# Side-chain swaps in a minibinder against CheW

The target was the chemotaxis protein CheW from a Leptospiraceae bacterium.

Target sequence: MRKICTFKVNETSFGIDVLKVLGVLFQTDVVRVPHANKSIQGVILHRGQILTVVDLRKKFEMPDRAPDQKPLHTIVKTKRGLVSFLVDEVGEIQDIQQNTRMEISKQVMGIDSFFVSHSYKINGVLLSIIDAEKIIDMKSELSM

Starting minibinder: MILKFEFVIGGKRAVLEVDDEDPDSAKVYYEGSDEYEEASKTELYEEDDFWVVDFKLKKYKYIPYFTAKGKIER

The two are predicted to dock like this:
Amino acid sequence: MRKICTFKVNETSFGIDVLKVLGVLFQTDVVRVPHANKSIQGVILHRGQILTVVDLRKKFEMPDRAPDQKPLHTIVKTKRGLVSFLVDEVGEIQDIQQNTRMEISKQVMGIDSFFVSHSYKINGVLLSIIDAEKIIDMKSELSM
Amino acid sequence: MILKFEFVIGGKRAVLEVDDEDPDSAKVYYEGSDEYEEASKTELYEEDDFWVVDFKLKKYKYIPYFTAKGKIER
Repeated sequence: MRKICTFKVNETSFGIDVLKVLGVLFQTDVVRVPHANKSIQGVILHRGQILTVVDLRKKFEMPDRAPDQKPLHTIVKTKRGLVSFLVDEVGEIQDIQQNTRMEISKQVMGIDSFFVSHSYKINGVLLSIIDAEKIIDMKSELSM
Repeated sequence: MILKFEFVIGGKRAVLEVDDEDPDSAKVYYEGSDEYEEASKTELYEEDDFWVVDFKLKKYKYIPYFTAKGKIER
């Protein structure tokens, strides 16, 4: 049995192993940093550390959130340290059984399956588990 | 004084209420529920023009911490 922290990006449900999630920050402003990679919003100072902020709407090439919509930060442990994934909403923690696992389709929910490690069908809803290491990989930002 | 921090989690609006004279404990009220959850290990501090609160939620016990901000009324 695995516990998955769920979250939403543009009405699509995603998840990550809850043990990789170190914190959730509401209403924390991002210090903007100019650079060519559009999915990087900037940085935040958190508990004495500077963390890169990745906006998952931009990473997944989804529409920008509405101006009055307030995103939140999910602080995630990666091999390169702590990063912030900017998401629309944090959902419930799901207990996942392997018998609900689904084969990954290359066009799951309109995102590149490269970012998805596996999927589950939970009560009729597709839950795609993201690979945090692939999200932060600079190689995924070479399109232009 | 009771400070209020609004947020959304699990599809529900919630309010964290913190007594600035007793910040070690606080209560979270979820929409659609007449009960509250105690937010353990609440730490309240000021940054510039904001109250900042670090807290834990029993319902989300596997997530080490949550942080919310509220503007200080002056």

All structures and binding outcomes described here were computed by a model, and none was measured.

## Phe55 to Ala and Thr67 to Val

These swaps left the binder less likely to bind, by the model, than the starting design, which remained the current lead. Val67 kept threonine's backbone hydrogen bonds to target Val24 and Phe26, while Ala55 lost a glancing contact with that phenylalanine. Either the missing ring or the missing hydroxyl could have mattered.

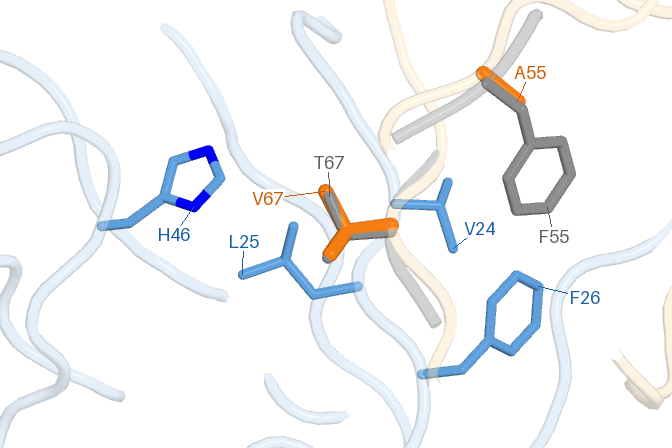
Thr67 to Val and Phe55 to Ala near target Val24, Leu25 and Phe26, with old side chains gray, new ones orange and target residues blue. These views use one predicted model apiece and draw its polar contacts as dashes; a bond that most other predictions lack is treated as absent in the text.

## Ile9 to Thr and Phe66 to Trp

The model rated this design far less likely to bind. In the binder's first strand, residue 9 left target Val90 for Phe26, while Trp66 in the sixth strand reached Val90. A polar threonine and a bulkier ring may both have suited this hydrophobic patch poorly.

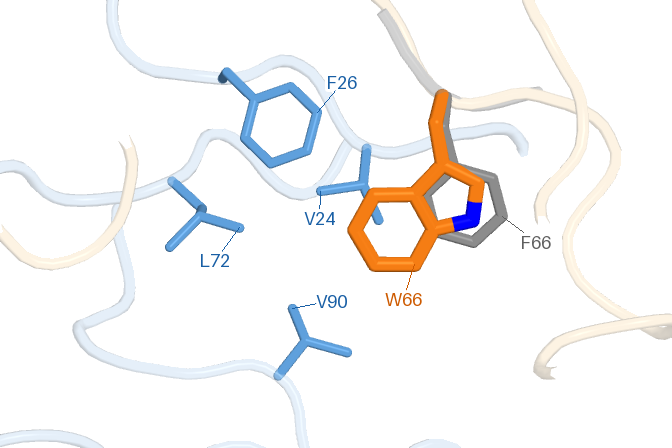
Phe66 to Trp among target Val24, Phe26, Leu72 and Val90.

## Glu6 to Thr and Lys59 to Gln

The predicted chance of binding was about the same, and neither swap was kept. Both positions were peripheral: residue 6 grazed target Gln27 before and after, and Gln59 only brushed target Ile93.

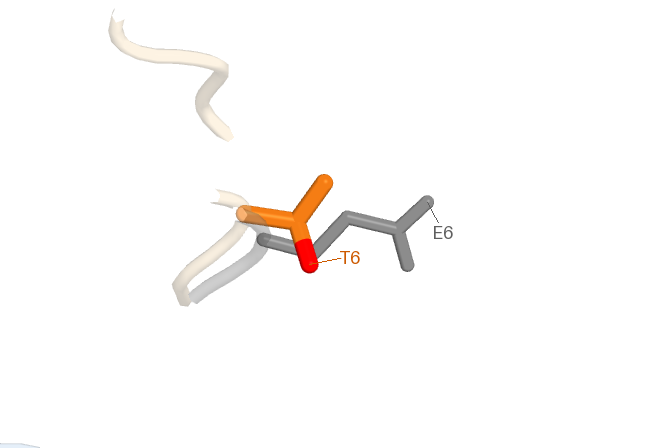
Glu6 to Thr, with no target residue near enough to draw.

## Gly11 to Lys and Ile63 to Ser

With these loop swaps, binding became far less likely in the model. Ile63 had rested against target Val21, Gly23 and Val24, a nonpolar surface that the small, polar serine left behind. Lys11 lost glycine's backbone hydrogen bond to target Glu89, and binder residues 8 to 10 also lost contacts, so either site could have been responsible.

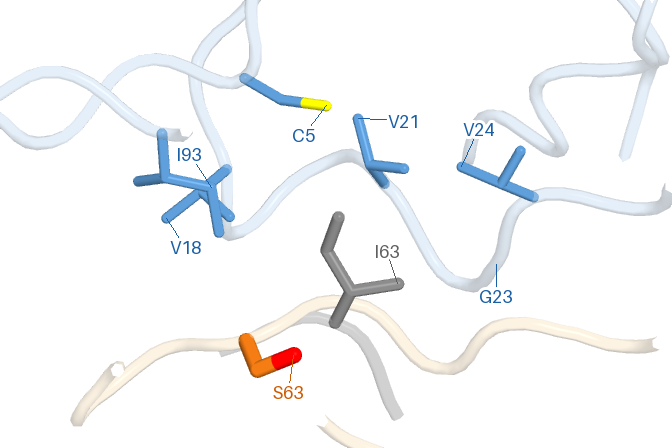
Ile63 to Ser beside target Val21, Gly23, Val24 and Ile93.

## Pro64 to Ala and Tyr65 to Leu

This design was computed to be far less likely to bind. Ala64 still touched target Leu22. Leu65 retained the backbone pairing with target Val24 and contact with Arg47, but lost tyrosine's packing against Leu22, Gly23 and His46 and its hydrogen bond to His46. Removing the rigid proline may also have loosened the binder's loop.

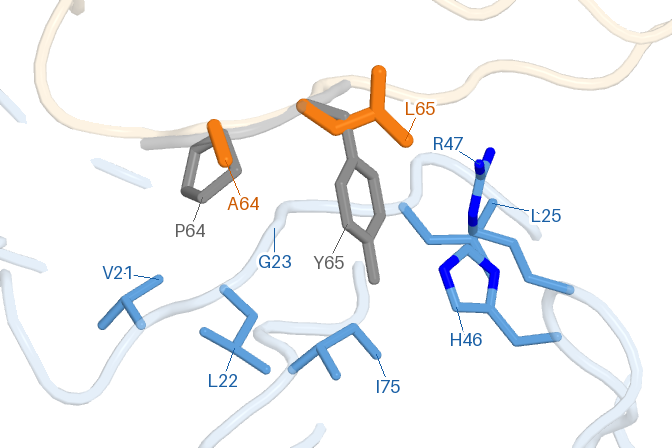
Tyr65 to Leu and Pro64 to Ala near target Leu22, His46 and Arg47.

## Ile9 to Tyr, Gly10 to Met and Phe66 to Gln

Together these made binding far less likely, by the model. Tyr9 lost contact with target Val90, and Met10 lay against target Glu92 without glycine's backbone bond to Val90. Gln66 touched target Phe26 but no longer Val24. Poorer hydrophobic coverage and broken backbone pairing were both plausible causes.

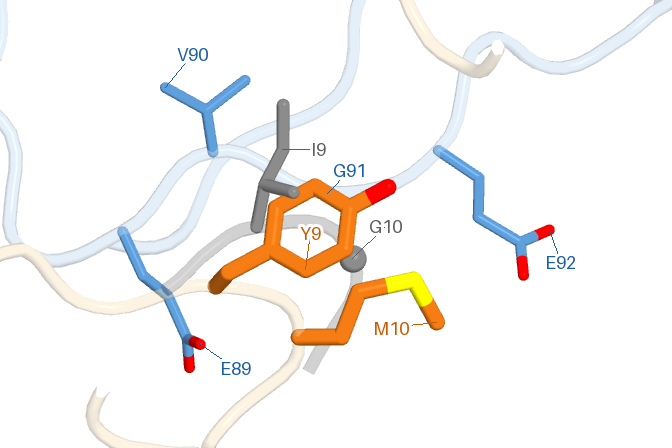
Gly10 to Met and Ile9 to Tyr along target Glu89 to Glu92.

## Ser40 to Thr, Tyr62 to Leu and Thr67 to Glu

The model found this combination far less likely to bind and could not place it reliably, so no new contacts explained the result. In the current lead, Tyr62 met target Lys3 and Val18, Thr67 lay against target Leu25, and Ser40 had no stable partner on CheW.

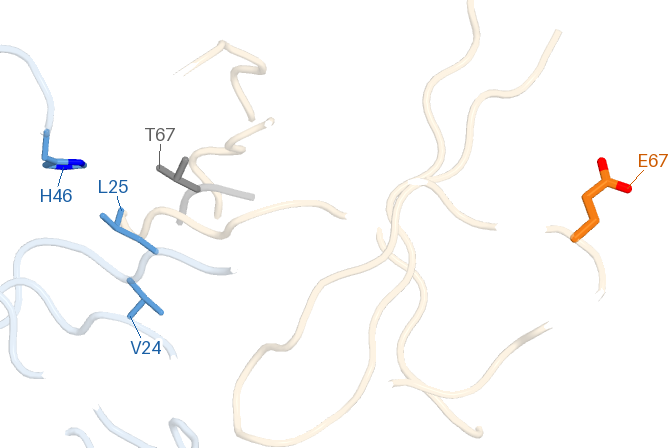
Thr67 to Glu, overlaid on the earlier design's pose, near target Val24, Leu25 and His46.

## Gly10 to Asn and Ile63 to Val

This design was predicted to be about as likely to bind as the current lead, which stayed in place. Asn10 still offered a hydrogen bond to the backbone of target Val90. Val63 held on to target Val24 but lost Val21 and Gly23, suggesting that a smaller branched hydrophobe was tolerable, although new first-strand contacts may have compensated.

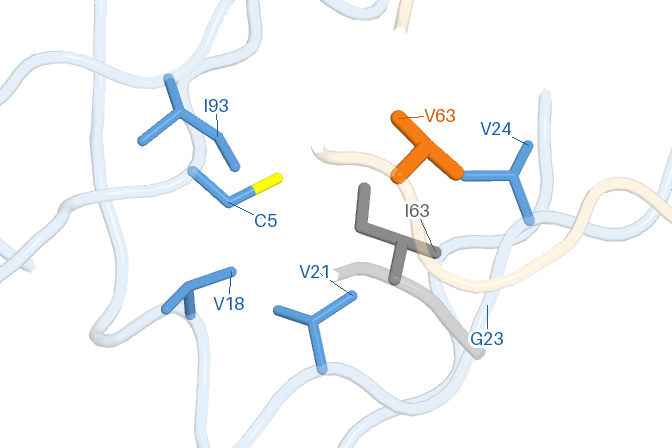
Ile63 to Val beside target Val21, Gly23 and Val24.

## Asp54 to Lys and Tyr65 to Asn

By the model, the pair was far less likely to bind. Lys54 put a positive charge near target Arg47, where repulsion would be expected. Asn65 hydrogen-bonded to the backbones of target Leu22 and Val24 but supplied none of the tyrosine's packing. The two effects could not be separated.

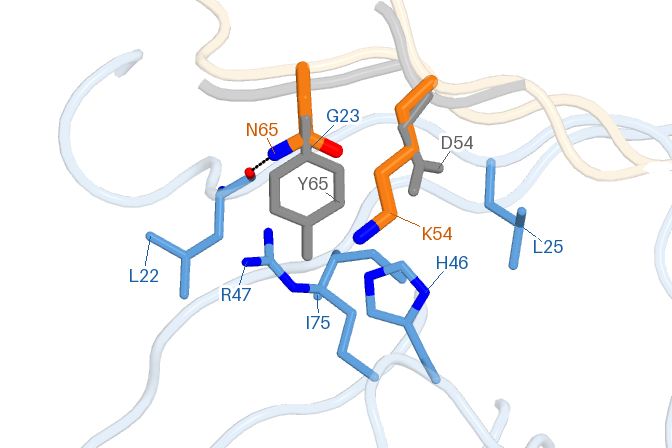
Tyr65 to Asn and Asp54 to Lys near target Leu22, His46 and Arg47.

## Phe7 to Met and Phe66 to Trp

Binding was predicted to be far less likely. Both new side chains still touched target Phe26, and Trp66 also kept Val24, but binder Val8 and Ile9 lost their contacts with target Glu89 and Val90. Reshaping this aromatic cluster may have disturbed the first strand.

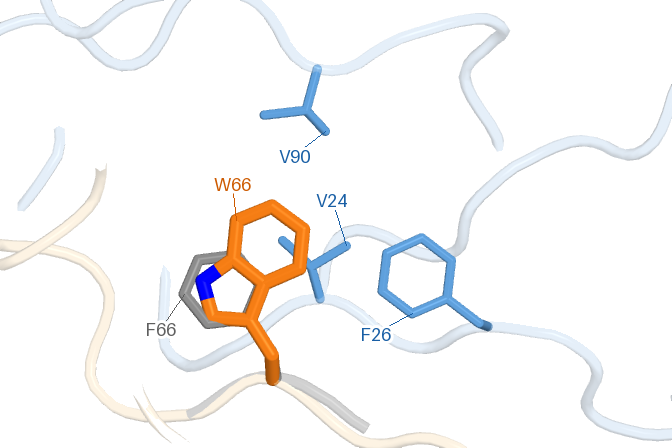
Phe66 to Trp against target Val24, Phe26 and Val90.

## Glu6 to Asp, Gly10 to Met and Ile63 to Met

These swaps gave a design that the model judged far less likely to bind. Met10 exchanged the backbone bond with target Val90 for one with Glu89, Met63 reached target Cys5 but left Val21 and Gly23, and Asp6 lost a marginal contact. The long methionines perhaps fitted less snugly than the compact originals.

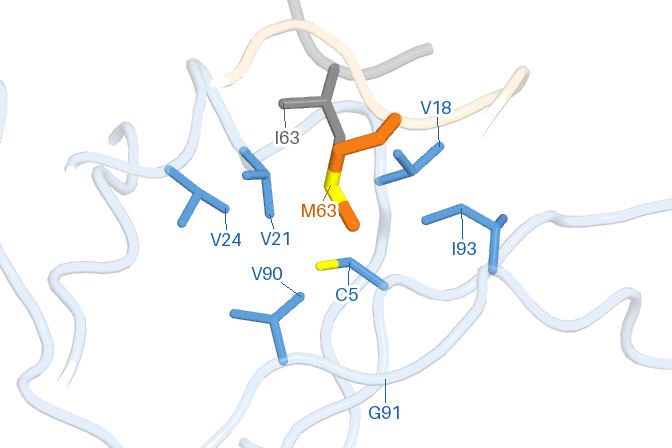
Ile63 to Met among target Cys5, Val18, Val21 and Val24.

## Glu6 to Phe and Phe7 to Leu

In the calculation, this variant was far less likely to bind. Phe6 merely skimmed target Gln27, as glutamate had. Leu7 kept contact with target Phe26, but binder Val8 and Ile9 again lost their packing. As with methionine, this hinted that a ring at position 7 helped seat the strand.

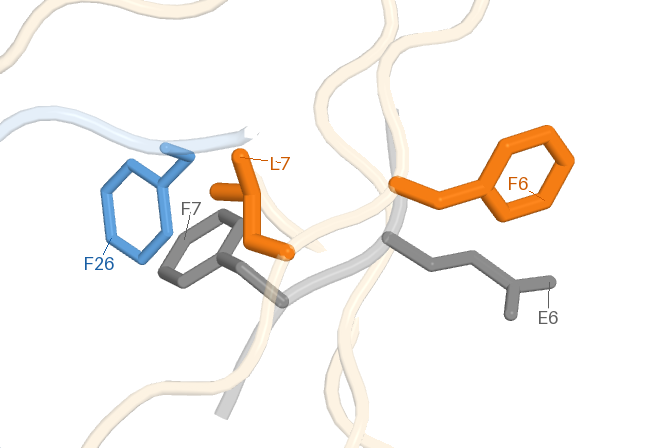
Phe7 to Leu and Glu6 to Phe with target Phe26.

## Gly10 to Ala and Thr67 to Gln

This design was more likely to bind, by the model, and became the current lead. Ala10 preserved the backbone bond to target Val90 and added contact with Gly91, while Gln67 kept threonine's backbone pairing and its contact with target Leu25. Binder Tyr60 gained a hydrogen bond to the backbone of target Gly91 and contact with Glu92, and binder Ile63 reached target Val18. The added methyl group may have tightened the fit, but neither swap was tested alone.

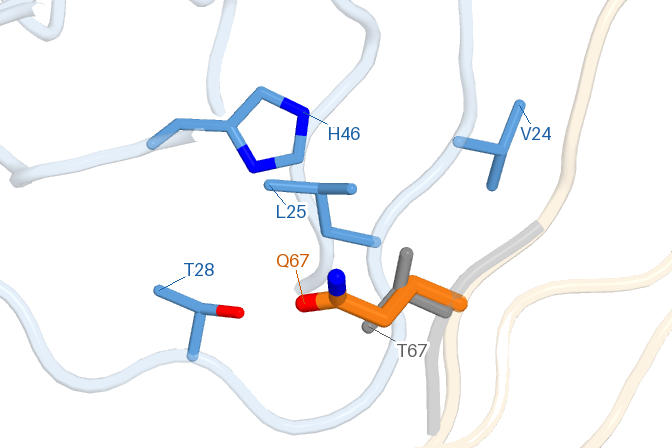
Thr67 to Gln near target Val24, Leu25, Thr28 and His46.

## Asp20 to Thr, Tyr62 to Glu and Tyr65 to Val

The model rated this design more likely to bind than the current lead, and all three swaps were carried forward. Glu62 formed a salt bridge with target Lys3 while still touching Val18; Thr20 made no lasting contact. Val65 retained only target Val24 and Arg47, just as leucine had, so tyrosine's extra contacts were dispensable here. The new charge pair may have helped, as may valine's preference for strands.

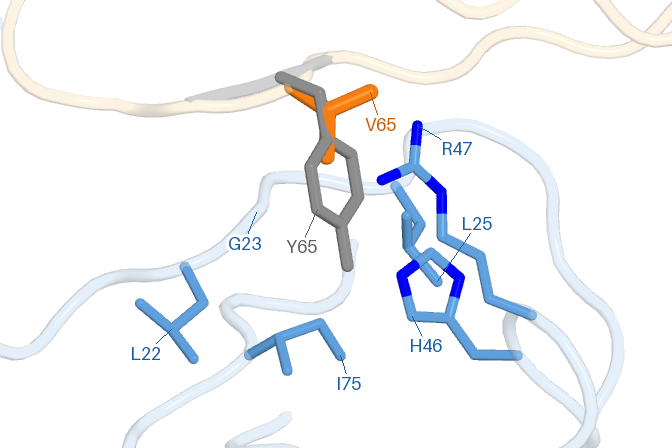
Tyr65 to Val near target Leu22, His46 and Arg47.

## Asp48 to Gly and Tyr60 to Trp

The modelled likelihood of binding hardly moved, and the current lead was retained. Trp60 reproduced tyrosine's backbone-directed hydrogen bond to target Gly91 and its packing from there to Ile93, suggesting that either ring could serve. Binder residue 48 stayed out of the interface.

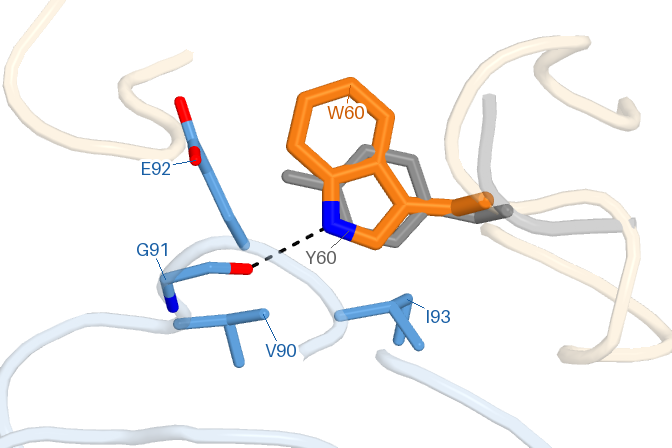
Tyr60 to Trp along target Val90 to Ile93.

## Ala10 to Gly, Val65 to Leu and Gln67 to Val

This trio was far less likely to bind, according to the model. Gly10 lost contact with target Gly91, and binder Tyr60 lost its packing against Gly91 and Glu92. Val67 lacked the hydrogen bond that Gln67 made to target Thr28. Leu65 kept valine's partners, so the contacts did not explain any cost at that position.

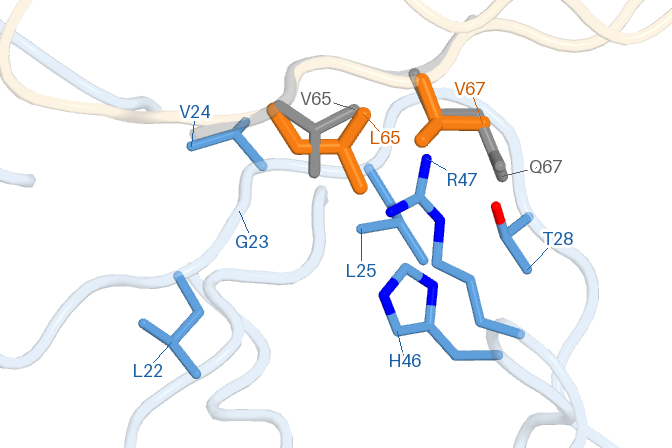
Gln67 to Val and Val65 to Leu near target Val24, Leu25, Thr28 and Arg47.

## The final design and what CheW favored

The best design carried Gly10 to Ala, Asp20 to Thr, Tyr62 to Glu, Tyr65 to Val and Thr67 to Gln. By the model, it was far more likely to bind than the start, with a confidently predicted interface.

Final sequence: MILKFEFVIAGKRAVLEVDTEDPDSAKVYYEGSDEYEEASKTELYEEDDFWVVDFKLKKYKEIPVFQAKGKIER

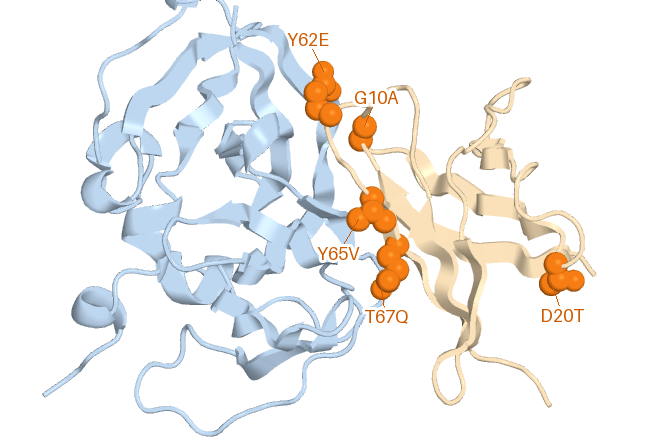
The final complex, with the target pale blue, the binder pale orange and side chains that differ from the start as orange spheres.

The predictions favored backbone pairing along two stretches of CheW: binder residues 65 and 67 with target Val24 and Phe26, and binder residues 10 and 11 with target Val90 and Glu89. Around these, binder Phe7, Ile9, Ile63 and Phe66 covered the hydrophobic surface formed by target Val24, Phe26 and Val90.

Because swaps always came in groups, preferences at single positions remained inferences. The model favored a compact alanine at binder position 10, an aromatic hydrogen-bond donor at 60, a branched hydrophobe at 63, valine or tyrosine at 65, and a neutral polar side chain at 67, where glutamine reached target Thr28. Acidic residues at 54 and 62 complemented target Arg47 and Lys3.

The predictions argued against replacing the binder's phenylalanines at 7 and 66 or its isoleucine at 9. They also disfavored designs with long side chains at 10 or 11, lysine at 54, serine or methionine at 63, leucine or asparagine at 65, and valine or glutamate at 67.